Interviewer: The target is an NlpC/P60 domain-containing protein from Paenibacillus: MNNIMATRMGKTLLSIGICATLALSGSIVSDAAVMKVEAASSTSVANKVIQTGKKYMGTPYVFGAKSGRTSAFDCSSFTQYIFKKHGIKLPRSSREQSRVGTKVSKSQLKAGDLIFSDTNRDGIINHVSVYMGNNKVIHTYKRGVGVTISKFKGSAWDKTFKTARRVIK

The starting design is a 63-residue minibinder: MNRLFRRMFEMYDEYQRRNDQDQQQQQGRRRRGRQDQQLDRQIRQMMPQMQDMQDRQIDRLLQ

Co-folded model of the target and the binder:
Amino acid sequence: MNNIMATRMGKTLLSIGICATLALSGSIVSDAAVMKVEAASSTSVANKVIQTGKKYMGTPYVFGAKSGRTSAFDCSSFTQYIFKKHGIKLPRSSREQSRVGTKVSKSQLKAGDLIFSDTNRDGIINHVSVYMGNNKVIHTYKRGVGVTISKFKGSAWDKTFKTARRVIK
Amino acid sequence: MNRLFRRMFEMYDEYQRRNDQDQQQQQGRRRRGRQDQQLDRQIRQMMPQMQDMQDRQIDRLLQ
Repeated sequence: MNNIMATRMGKTLLSIGICATLALSGSIVSDAAVMKVEAASSTSVANKVIQTGKKYMGTPYVFGAKSGRTSAFDCSSFTQYIFKKHGIKLPRSSREQSRVGTKVSKSQLKAGDLIFSDTNRDGIINHVSVYMGNNKVIHTYKRGVGVTISKFKGSAWDKTFKTARRVIK
Repeated sequence: MNRLFRRMFEMYDEYQRRNDQDQQQQQGRRRRGRQDQQLDRQIRQMMPQMQDMQDRQIDRLLQ
């Protein structure tokens, strides 16, 4: 009985440590799995939106392009289209889009965030782009360029930055 | 020129909103009233100038 009792006490102390470790590992794995699932889901939607945008590289820019048109875009009809393909409705103009979702600071940008610029420096938002991560945006901004990828930091879009919005939950 | 530019963009934003609503409902509805229709015509007439001005502003930023 003493050997069994000492063995049980030894196992109980190690089991308490192991159970606490397993419970913490279980909670940590469960919390990490929840965080991984949530992060993967948000990243997956952002990547899908960006991949949809990439299908239209080079598509002509037309000022005032109609909603849903894929033969030409303007800045905000492009974002409206590619987000709608993944269940996220945006309003038509860049000014209206700048009021949707959650405000994001420039330092907290991640893939899928909308970036809003005032390229005329008149205090009125007139451009929207999609942050791709890695200091890049996908957007369209003038005739002759079409849908393209640009660097963000140090660019015109950074220098004229007004706000950013996260619309992917 | 800056004031005209701002006003043009404000008018254009309203024009875009109205046309987006009409297309989504597929009803060119209802007319919005005579003043709104006249505003829409003015905006359509100014759109080429707005595009040219915006292109020039972009070109200046990208120098």

How does it sit?

Designer: Its first helix runs past the target's Phe63, Arg92 and Arg95. Its second also touches Phe63, lays Ile58 and Leu62 against the target's Tyr141, and forms salt bridges with the target's Lys142 and Arg143. All structures and changes in binding here are predictions, not measurements. Each step edits the template, meaning the best binder so far.

Interviewer: The first edit is D55A. Asp55 packs against the target's Lys142 and pairs with Arg143.

Designer: The variant is predicted to bind worse, with no reliable placement. Alanine cannot pair with arginine, which probably costs an anchor. The template stays.

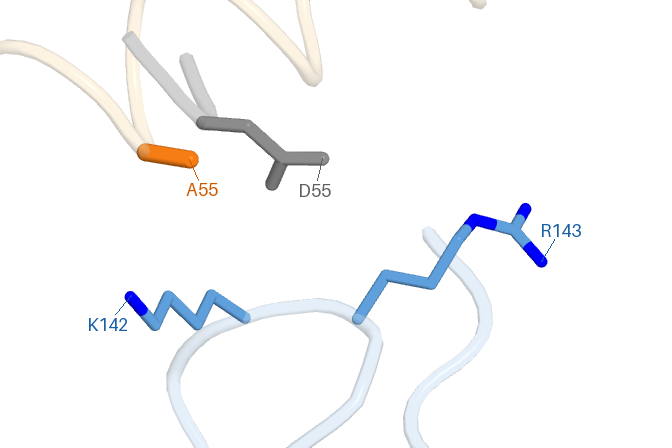
D55A near the target's Lys142 and Arg143, with the old side chain gray, the new one orange and target residues blue. In every panel, a dashed line is a polar contact in that particular model; only those that persist from model to model count as bonds in the text.

Interviewer: What about R17E, where Arg17 has a salt bridge to the target's Glu96?

Designer: It is predicted to stabilize the complex and becomes the template. Glu17 hydrogen-bonds to the target's Ser93 side chain and the backbone of Arg92 and Ser93. A carboxylate accepting several hydrogen bonds apparently outweighs the lost bridge.

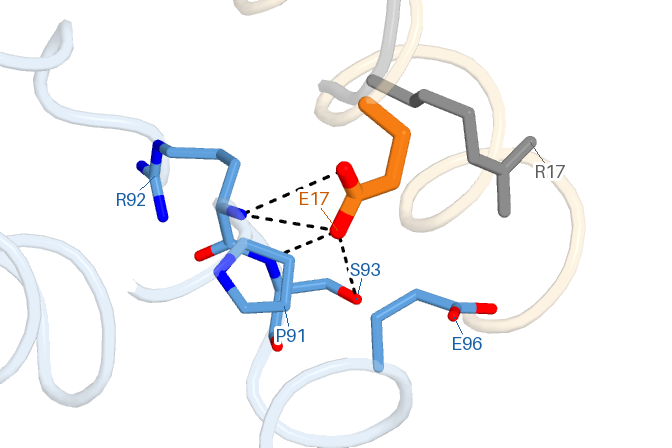
R17E with the target's Arg92, Ser93 and Glu96.

Interviewer: Next come Q54H and L62F. Gln54 hydrogen-bonds to the target's Tyr61 and touches Phe63; Leu62 meets Tyr141.

Designer: The calculation favors the pair, and both carry forward. His54 keeps those contacts, packs against the target's Tyr61 and hydrogen-bonds to Tyr141's backbone. Phe62 additionally reaches the target's Ala156 and Trp157. Either ring could be responsible.

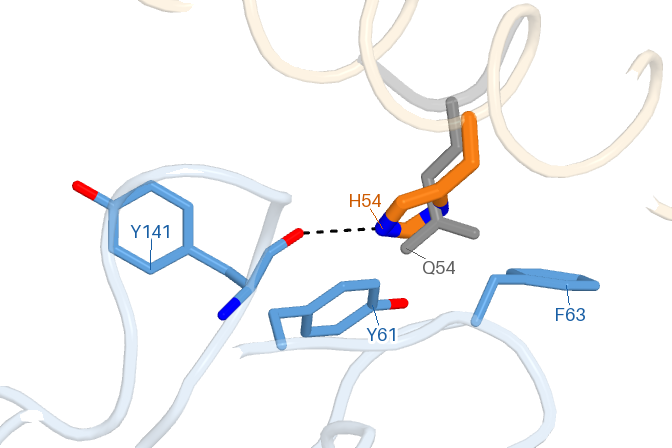
Q54H with the target's Tyr61, Phe63 and Tyr141.

Interviewer: And M1N, D20E and H54F? Met1 has no steady contact, Asp20 hydrogen-bonds to the target's Ser67 and Gln80, and His54 to Tyr61 and Tyr141.

Designer: That combination is predicted to bind more weakly and is dropped. Asn1 stays free and Glu20 keeps its bonds. Phe54 still packs but cannot hydrogen-bond, making it the likeliest culprit.

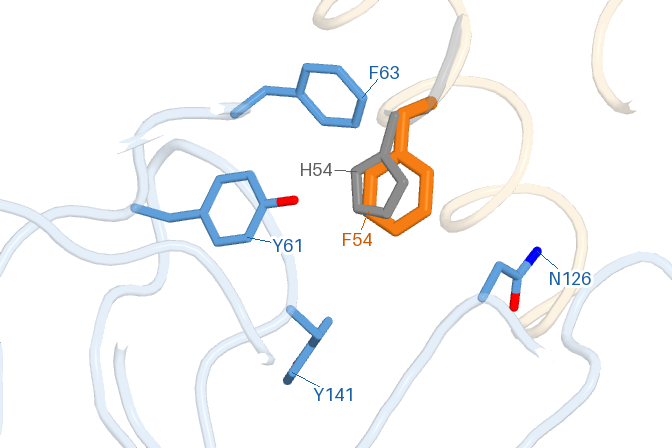
H54F with the target's Tyr61, Phe63 and Tyr141.

Interviewer: Asp13 touches the target's Ser93 and pairs with Arg95. What does D13Q do?

Designer: Predicted binding is about the same, so the template stands. Gln13 trades the salt bridge for a hydrogen bond to the target's Ile125 backbone, perhaps an even exchange.

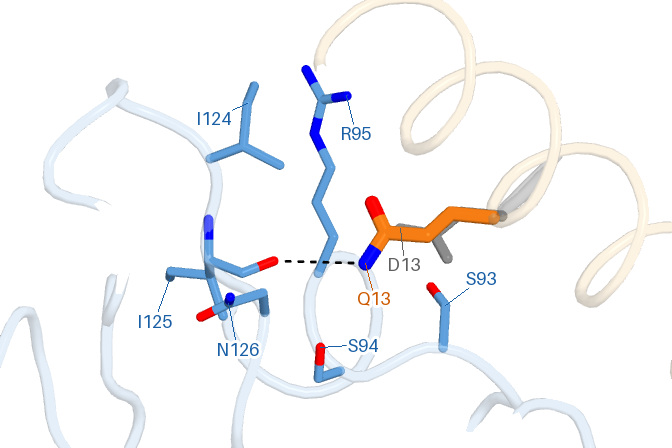
D13Q with the target's Ser93, Arg95 and Ile125.

Interviewer: Take Y12F with D20L. Tyr12 lies against the target's Phe63 and Gly64, while Asp20 contacts Ser67, Gln80 and Arg92.

Designer: The calculation is indifferent, and neither is kept. Phe12 packs as before, while Leu20 only grazes its neighbors. The tyrosine hydroxyl and Asp20's hydrogen bonds seem dispensable.

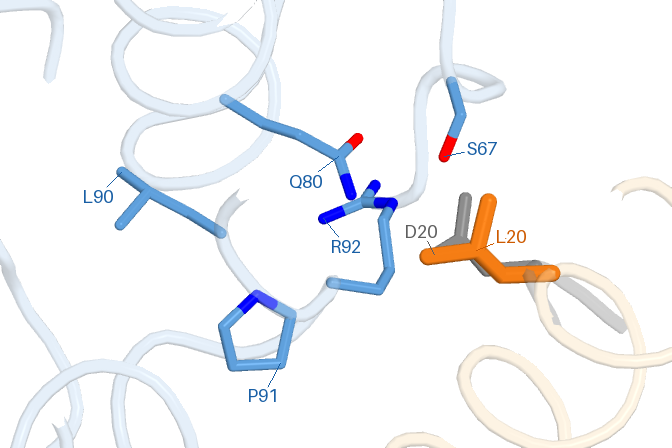
D20L with the target's Ser67, Gln80 and Arg92.

Interviewer: How about D20N with D52F? Asp20 has those same partners, and Asp52 pairs with the target's Arg143.

Designer: Predicted binding hardly moves, leaving the template in place. Asn20 preserves the contacts and Phe52 makes no lasting ones. The lost bridge may be secondary to the one from the binder's Asp55.

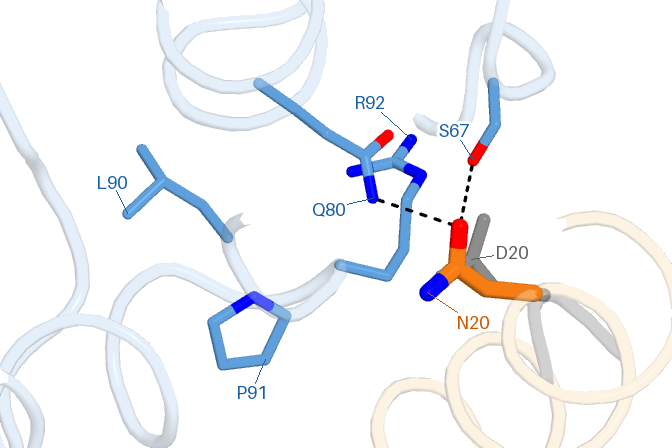
D20N with the target's Ser67, Gln80 and Arg92.

Interviewer: Now E17Q, Q51L and D59K. Glu17 hydrogen-bonds to the target's Arg92 and Ser93, Gln51 to Phe63's backbone, and Asp59 pairs with Lys142.

Designer: This variant is far less likely to bind, by the model, and is discarded. No dependable pose emerges. Leucine cannot make glutamine's hydrogen bond, and Lys59 could repel the target's Lys142, but the effects cannot be separated.

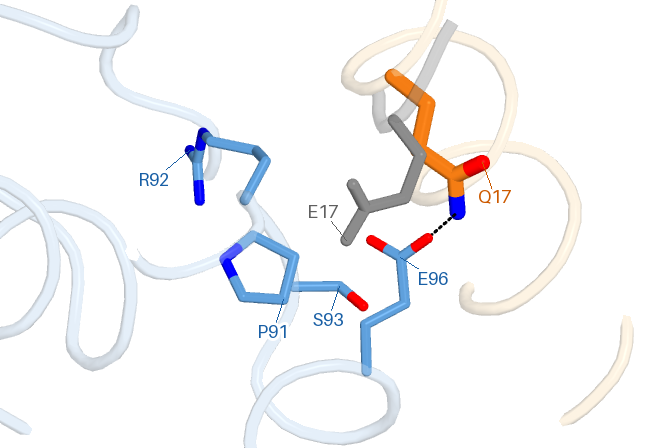
E17Q with the target's Arg92, Ser93 and Glu96.

Interviewer: What of D13S, D55A and L61P? Asp13 pairs with the target's Arg95, Asp55 with Arg143, and Leu61 rests against Thr119 and Ala156.

Designer: They are predicted to destabilize the complex greatly, so the template holds. The placement is uncertain. D55A is already disfavored alone, and proline may add damage by breaking the helix.

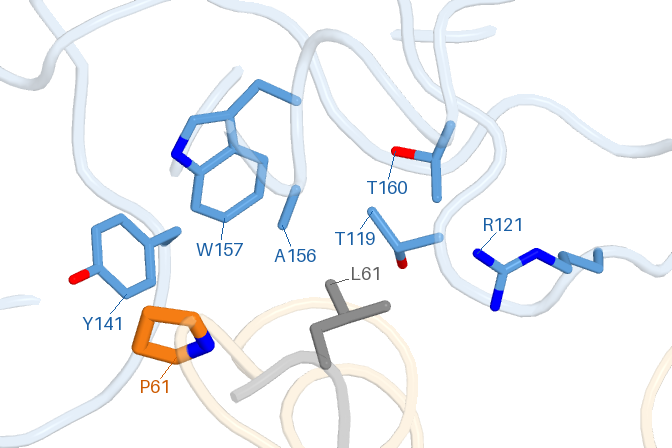
L61P laid onto the earlier design's pose, near the target's Thr119, Ala156 and Trp157.

Interviewer: Then E17D, D20P and D52G. Glu17 hydrogen-bonds to the target's Arg92 and Ser93, Asp20 to Ser67 and Gln80, and Asp52 pairs with Arg143.

Designer: The calculation disfavors them, and none is kept. The pose shifts. Asp17 retains the hydrogen bonds but sits near the like-charged target Glu96, while Pro20 and Gly52 make little or no contact. Proline and glycine may also weaken the helices.

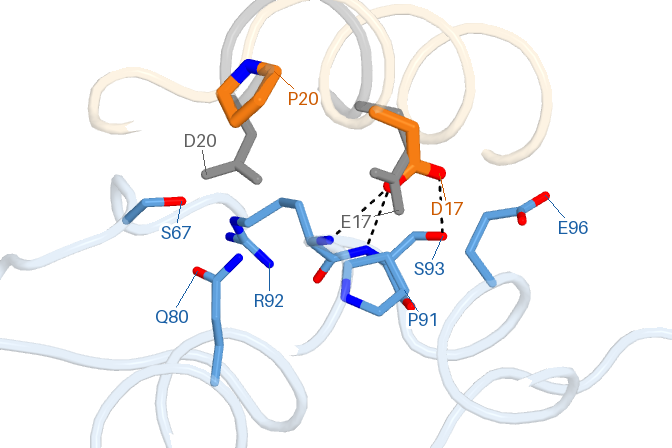
E17D and D20P with the target's Ser67, Gln80, Arg92, Ser93 and Glu96.

Interviewer: And D55W? Asp55 touches the target's Lys142 and holds Arg143 by both side chain and backbone.

Designer: It is predicted to bind far worse and is dropped, with no trustworthy pose. Both a small and a bulky neutral replacement are disfavored, suggesting the carboxylate itself matters.

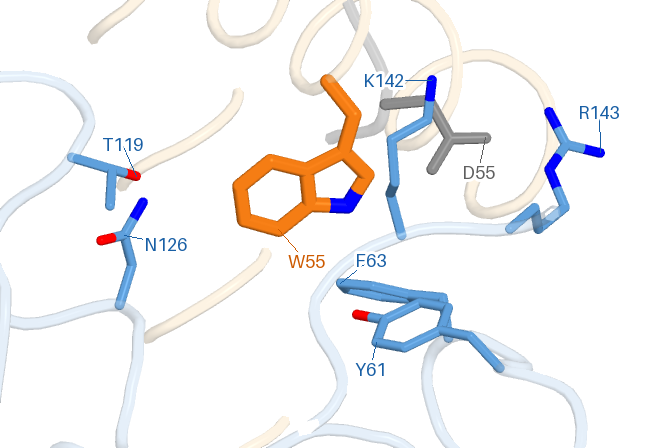
D55W laid onto the earlier design's pose, near the target's Lys142 and Arg143.

Interviewer: Next are F5Y, D13Q and M47R. Phe5 has no steady partner, Asp13 pairs with the target's Arg95, and Met47 touches Phe63.

Designer: Together they are predicted to bind more tightly, and all enter the template. Tyr5 packs against the target's Asn120 and hydrogen-bonds to Asn126. Gln13 bonds to the target's Ser94, and Arg47 only brushes Phe63 and Gly64. Since D13Q alone is neutral, tyrosine's new contacts are a plausible, unproven explanation.

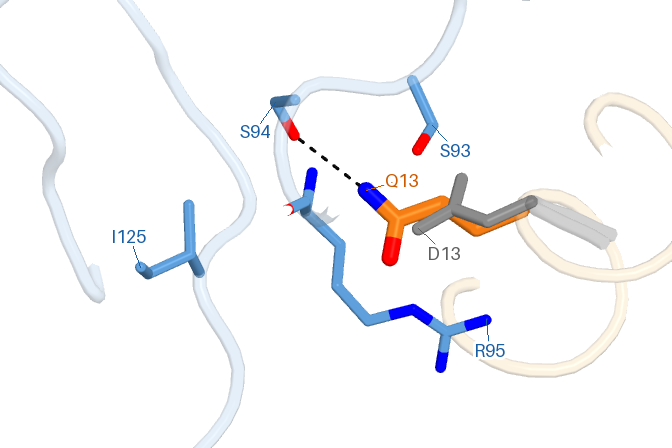
D13Q with the target's Ser93, Ser94 and Arg95.

Interviewer: What about Y12M and Q16L? Tyr12 covers the target's Phe63 and Gly64, and Gln16 leans on Arg92.

Designer: The pair is more likely to bind, by the model, and is adopted. Met12 keeps the target's Phe63, while Leu16 spans Gly64 and Arg92. Nonpolar side chains may fit together better over this loop.

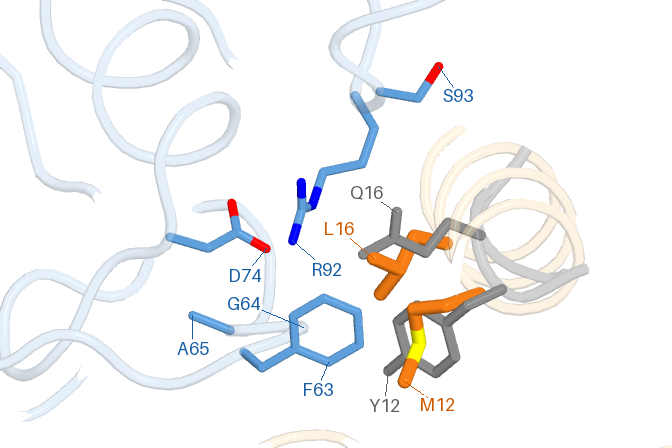
Q16L and Y12M with the target's Phe63, Gly64 and Arg92.

Interviewer: Consider F9S, L16A and Q51P. Phe9 touches the target's Phe63 and Asn126, Leu16 touches Gly64 and Arg92, and Gln51 contacts Tyr61, Phe63 and Arg143.

Designer: The calculation strongly disfavors this set, finding no convincing placement, and it is set aside. Two large nonpolar side chains shrink and proline enters a helix; any of these could contribute.

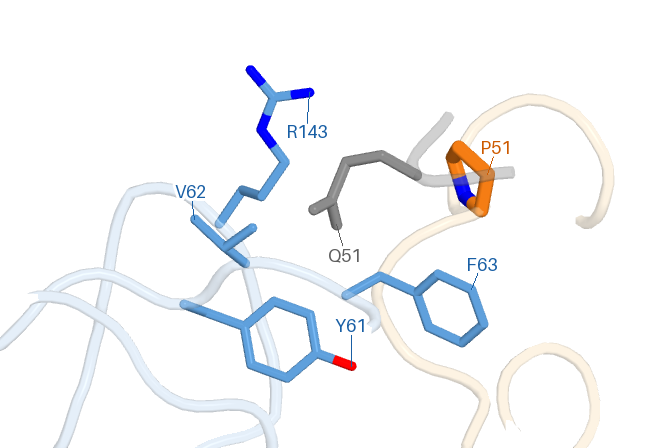
Q51P with the target's Tyr61, Phe63 and Arg143.

Interviewer: And D52E with D59T? Asp52 pairs with the target's Arg143, and Asp59 with Lys142.

Designer: Predicted binding is much weaker, so the template remains. Glu52 keeps its bridge, but Thr59 scarcely reaches the lysine, and the binder's Tyr5 loses its contacts. Because position 52 tolerates phenylalanine earlier, losing Asp59's charge is the likelier cause.

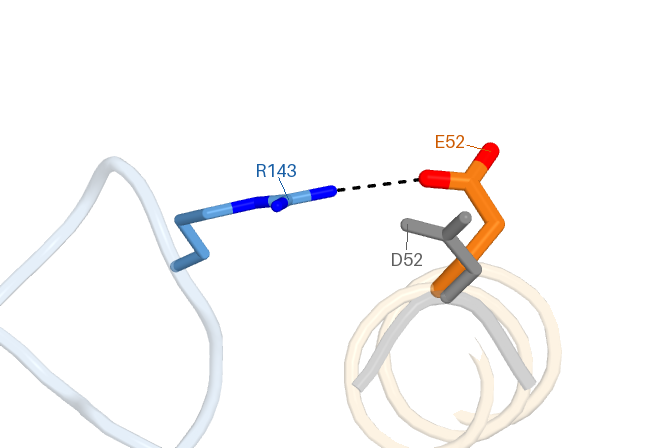
D52E with the target's Arg143.

Interviewer: Now M1Q and Q13E. Met1 makes no steady contact, and Gln13 hydrogen-bonds to the target's Ser94 and Arg95.

Designer: The model sees little difference, and neither carries forward. Gln1 stays free, and Glu13 still bonds to the target's Ser94. Position 13 seems content with an acid or an amide.

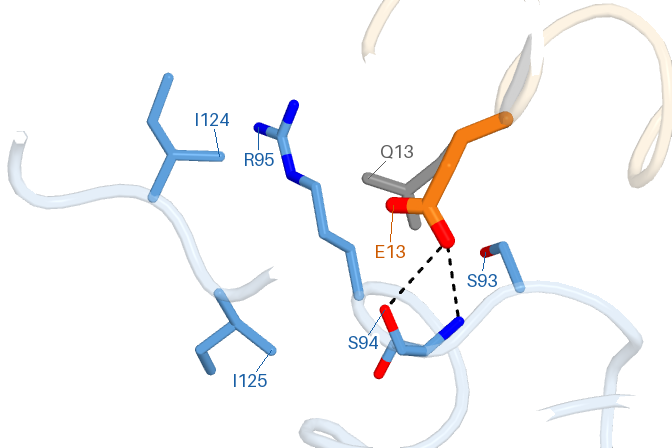
Q13E with the target's Ser93, Ser94 and Arg95.

Interviewer: How do R44I and F62M fare? Arg44 has no regular partner, while Phe62 packs against the target's Tyr141 and Trp157.

Designer: They are predicted to destabilize the complex and are dropped. Ile44 gains no steady contact, and Met62 keeps only the target's Trp157. Losing the Tyr141 contact may explain it.

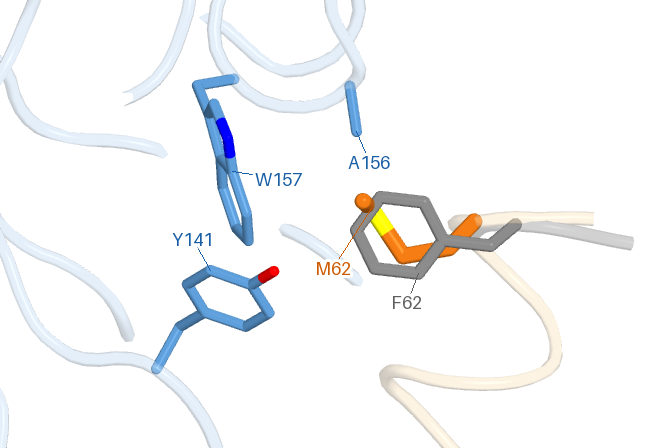
F62M with the target's Tyr141 and Trp157.

Interviewer: Then M12Y, E17R and Q57N. Met12 touches the target's Phe63, Glu17 bonds to the backbone of Arg92 and Ser93, and Gln57 touches Asn120.

Designer: This variant is predicted to bind far more weakly, so the template stands. Tyr12 adds the target's Gly64 and Asn57 hydrogen-bonds to Asn120. Arg17 regains the bridge to the target's Glu96 but loses the backbone bonds. That reverses an edit favored on its own, making it the main suspect.

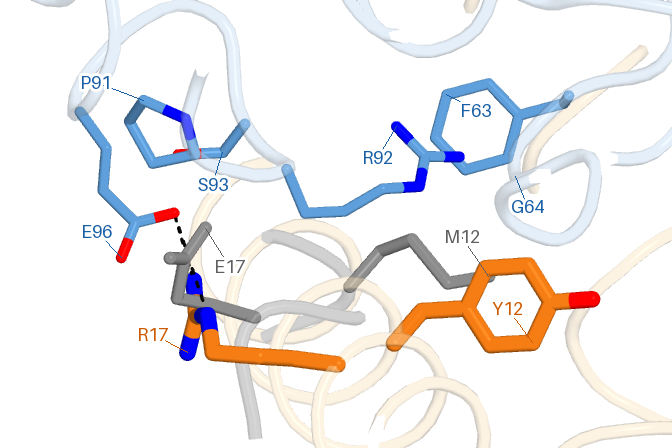
E17R and M12Y with the target's Phe63, Gly64, Arg92, Ser93 and Glu96.

Interviewer: What about D22Q, R44E, Q57H and F62L? Asp22 and Arg44 lack steady contacts, Gln57 touches the target's Asn120, and Phe62 meets Tyr141 and Trp157.

Designer: The group is predicted to bind better and becomes the template. Gln22 stays free, Glu44 grazes the target's Lys66, and His57 adds a hydrogen bond to Thr119. Leu62 keeps the target's Tyr141, so an aromatic ring seems unnecessary there. No single edit can take the credit.

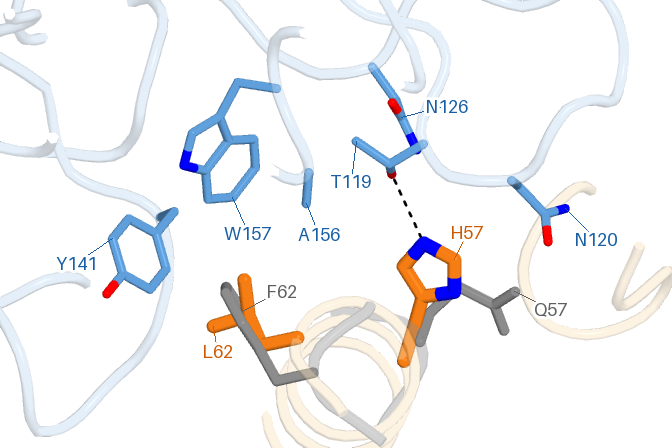
F62L and Q57H with the target's Thr119, Asn120, Tyr141 and Trp157.

Interviewer: Which design is best overall?

Designer: That last template, predicted to bind far better than the start, with a confidently modelled interface: MNRLYRRMFEMMQEYLERNDQQQQQQQGRRRRGRQDQQLDRQIEQMRPQMQDMHDRHIDRLLQ

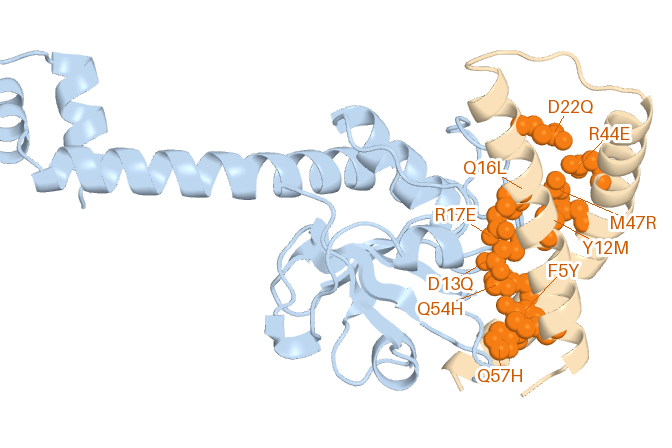
The whole final complex, with the target pale blue, the binder pale orange and side chains that differ from the start as orange spheres.

Interviewer: So what does this target want from a binder?

Designer: The predictions favor acids facing its Lys142 and Arg143, especially the binder's Asp55 and probably Asp59, and glutamate at 17 to hydrogen-bond near the target's Ser93. That position and Asp55 have single-edit support; the rest is inferred from grouped edits.

Around the target's Tyr61, Phe63 and Gly64, they favor nonpolar packing from the binder's Phe9, Met12 and Leu16, with hydrogen bonds from Gln51 and His54. The binder's Leu61 and a leucine or phenylalanine at 62 cover the target's Tyr141 and Trp157 patch, while Tyr5 and His57 add hydrogen bonds nearby. Binder positions 13, 20 and 52 look more tolerant.

The calculation argues against removing the acids at 55 and 59, restoring arginine at 17, stripping the polar groups at 51 and 54, shrinking the nonpolar contacts, or putting proline in either helix.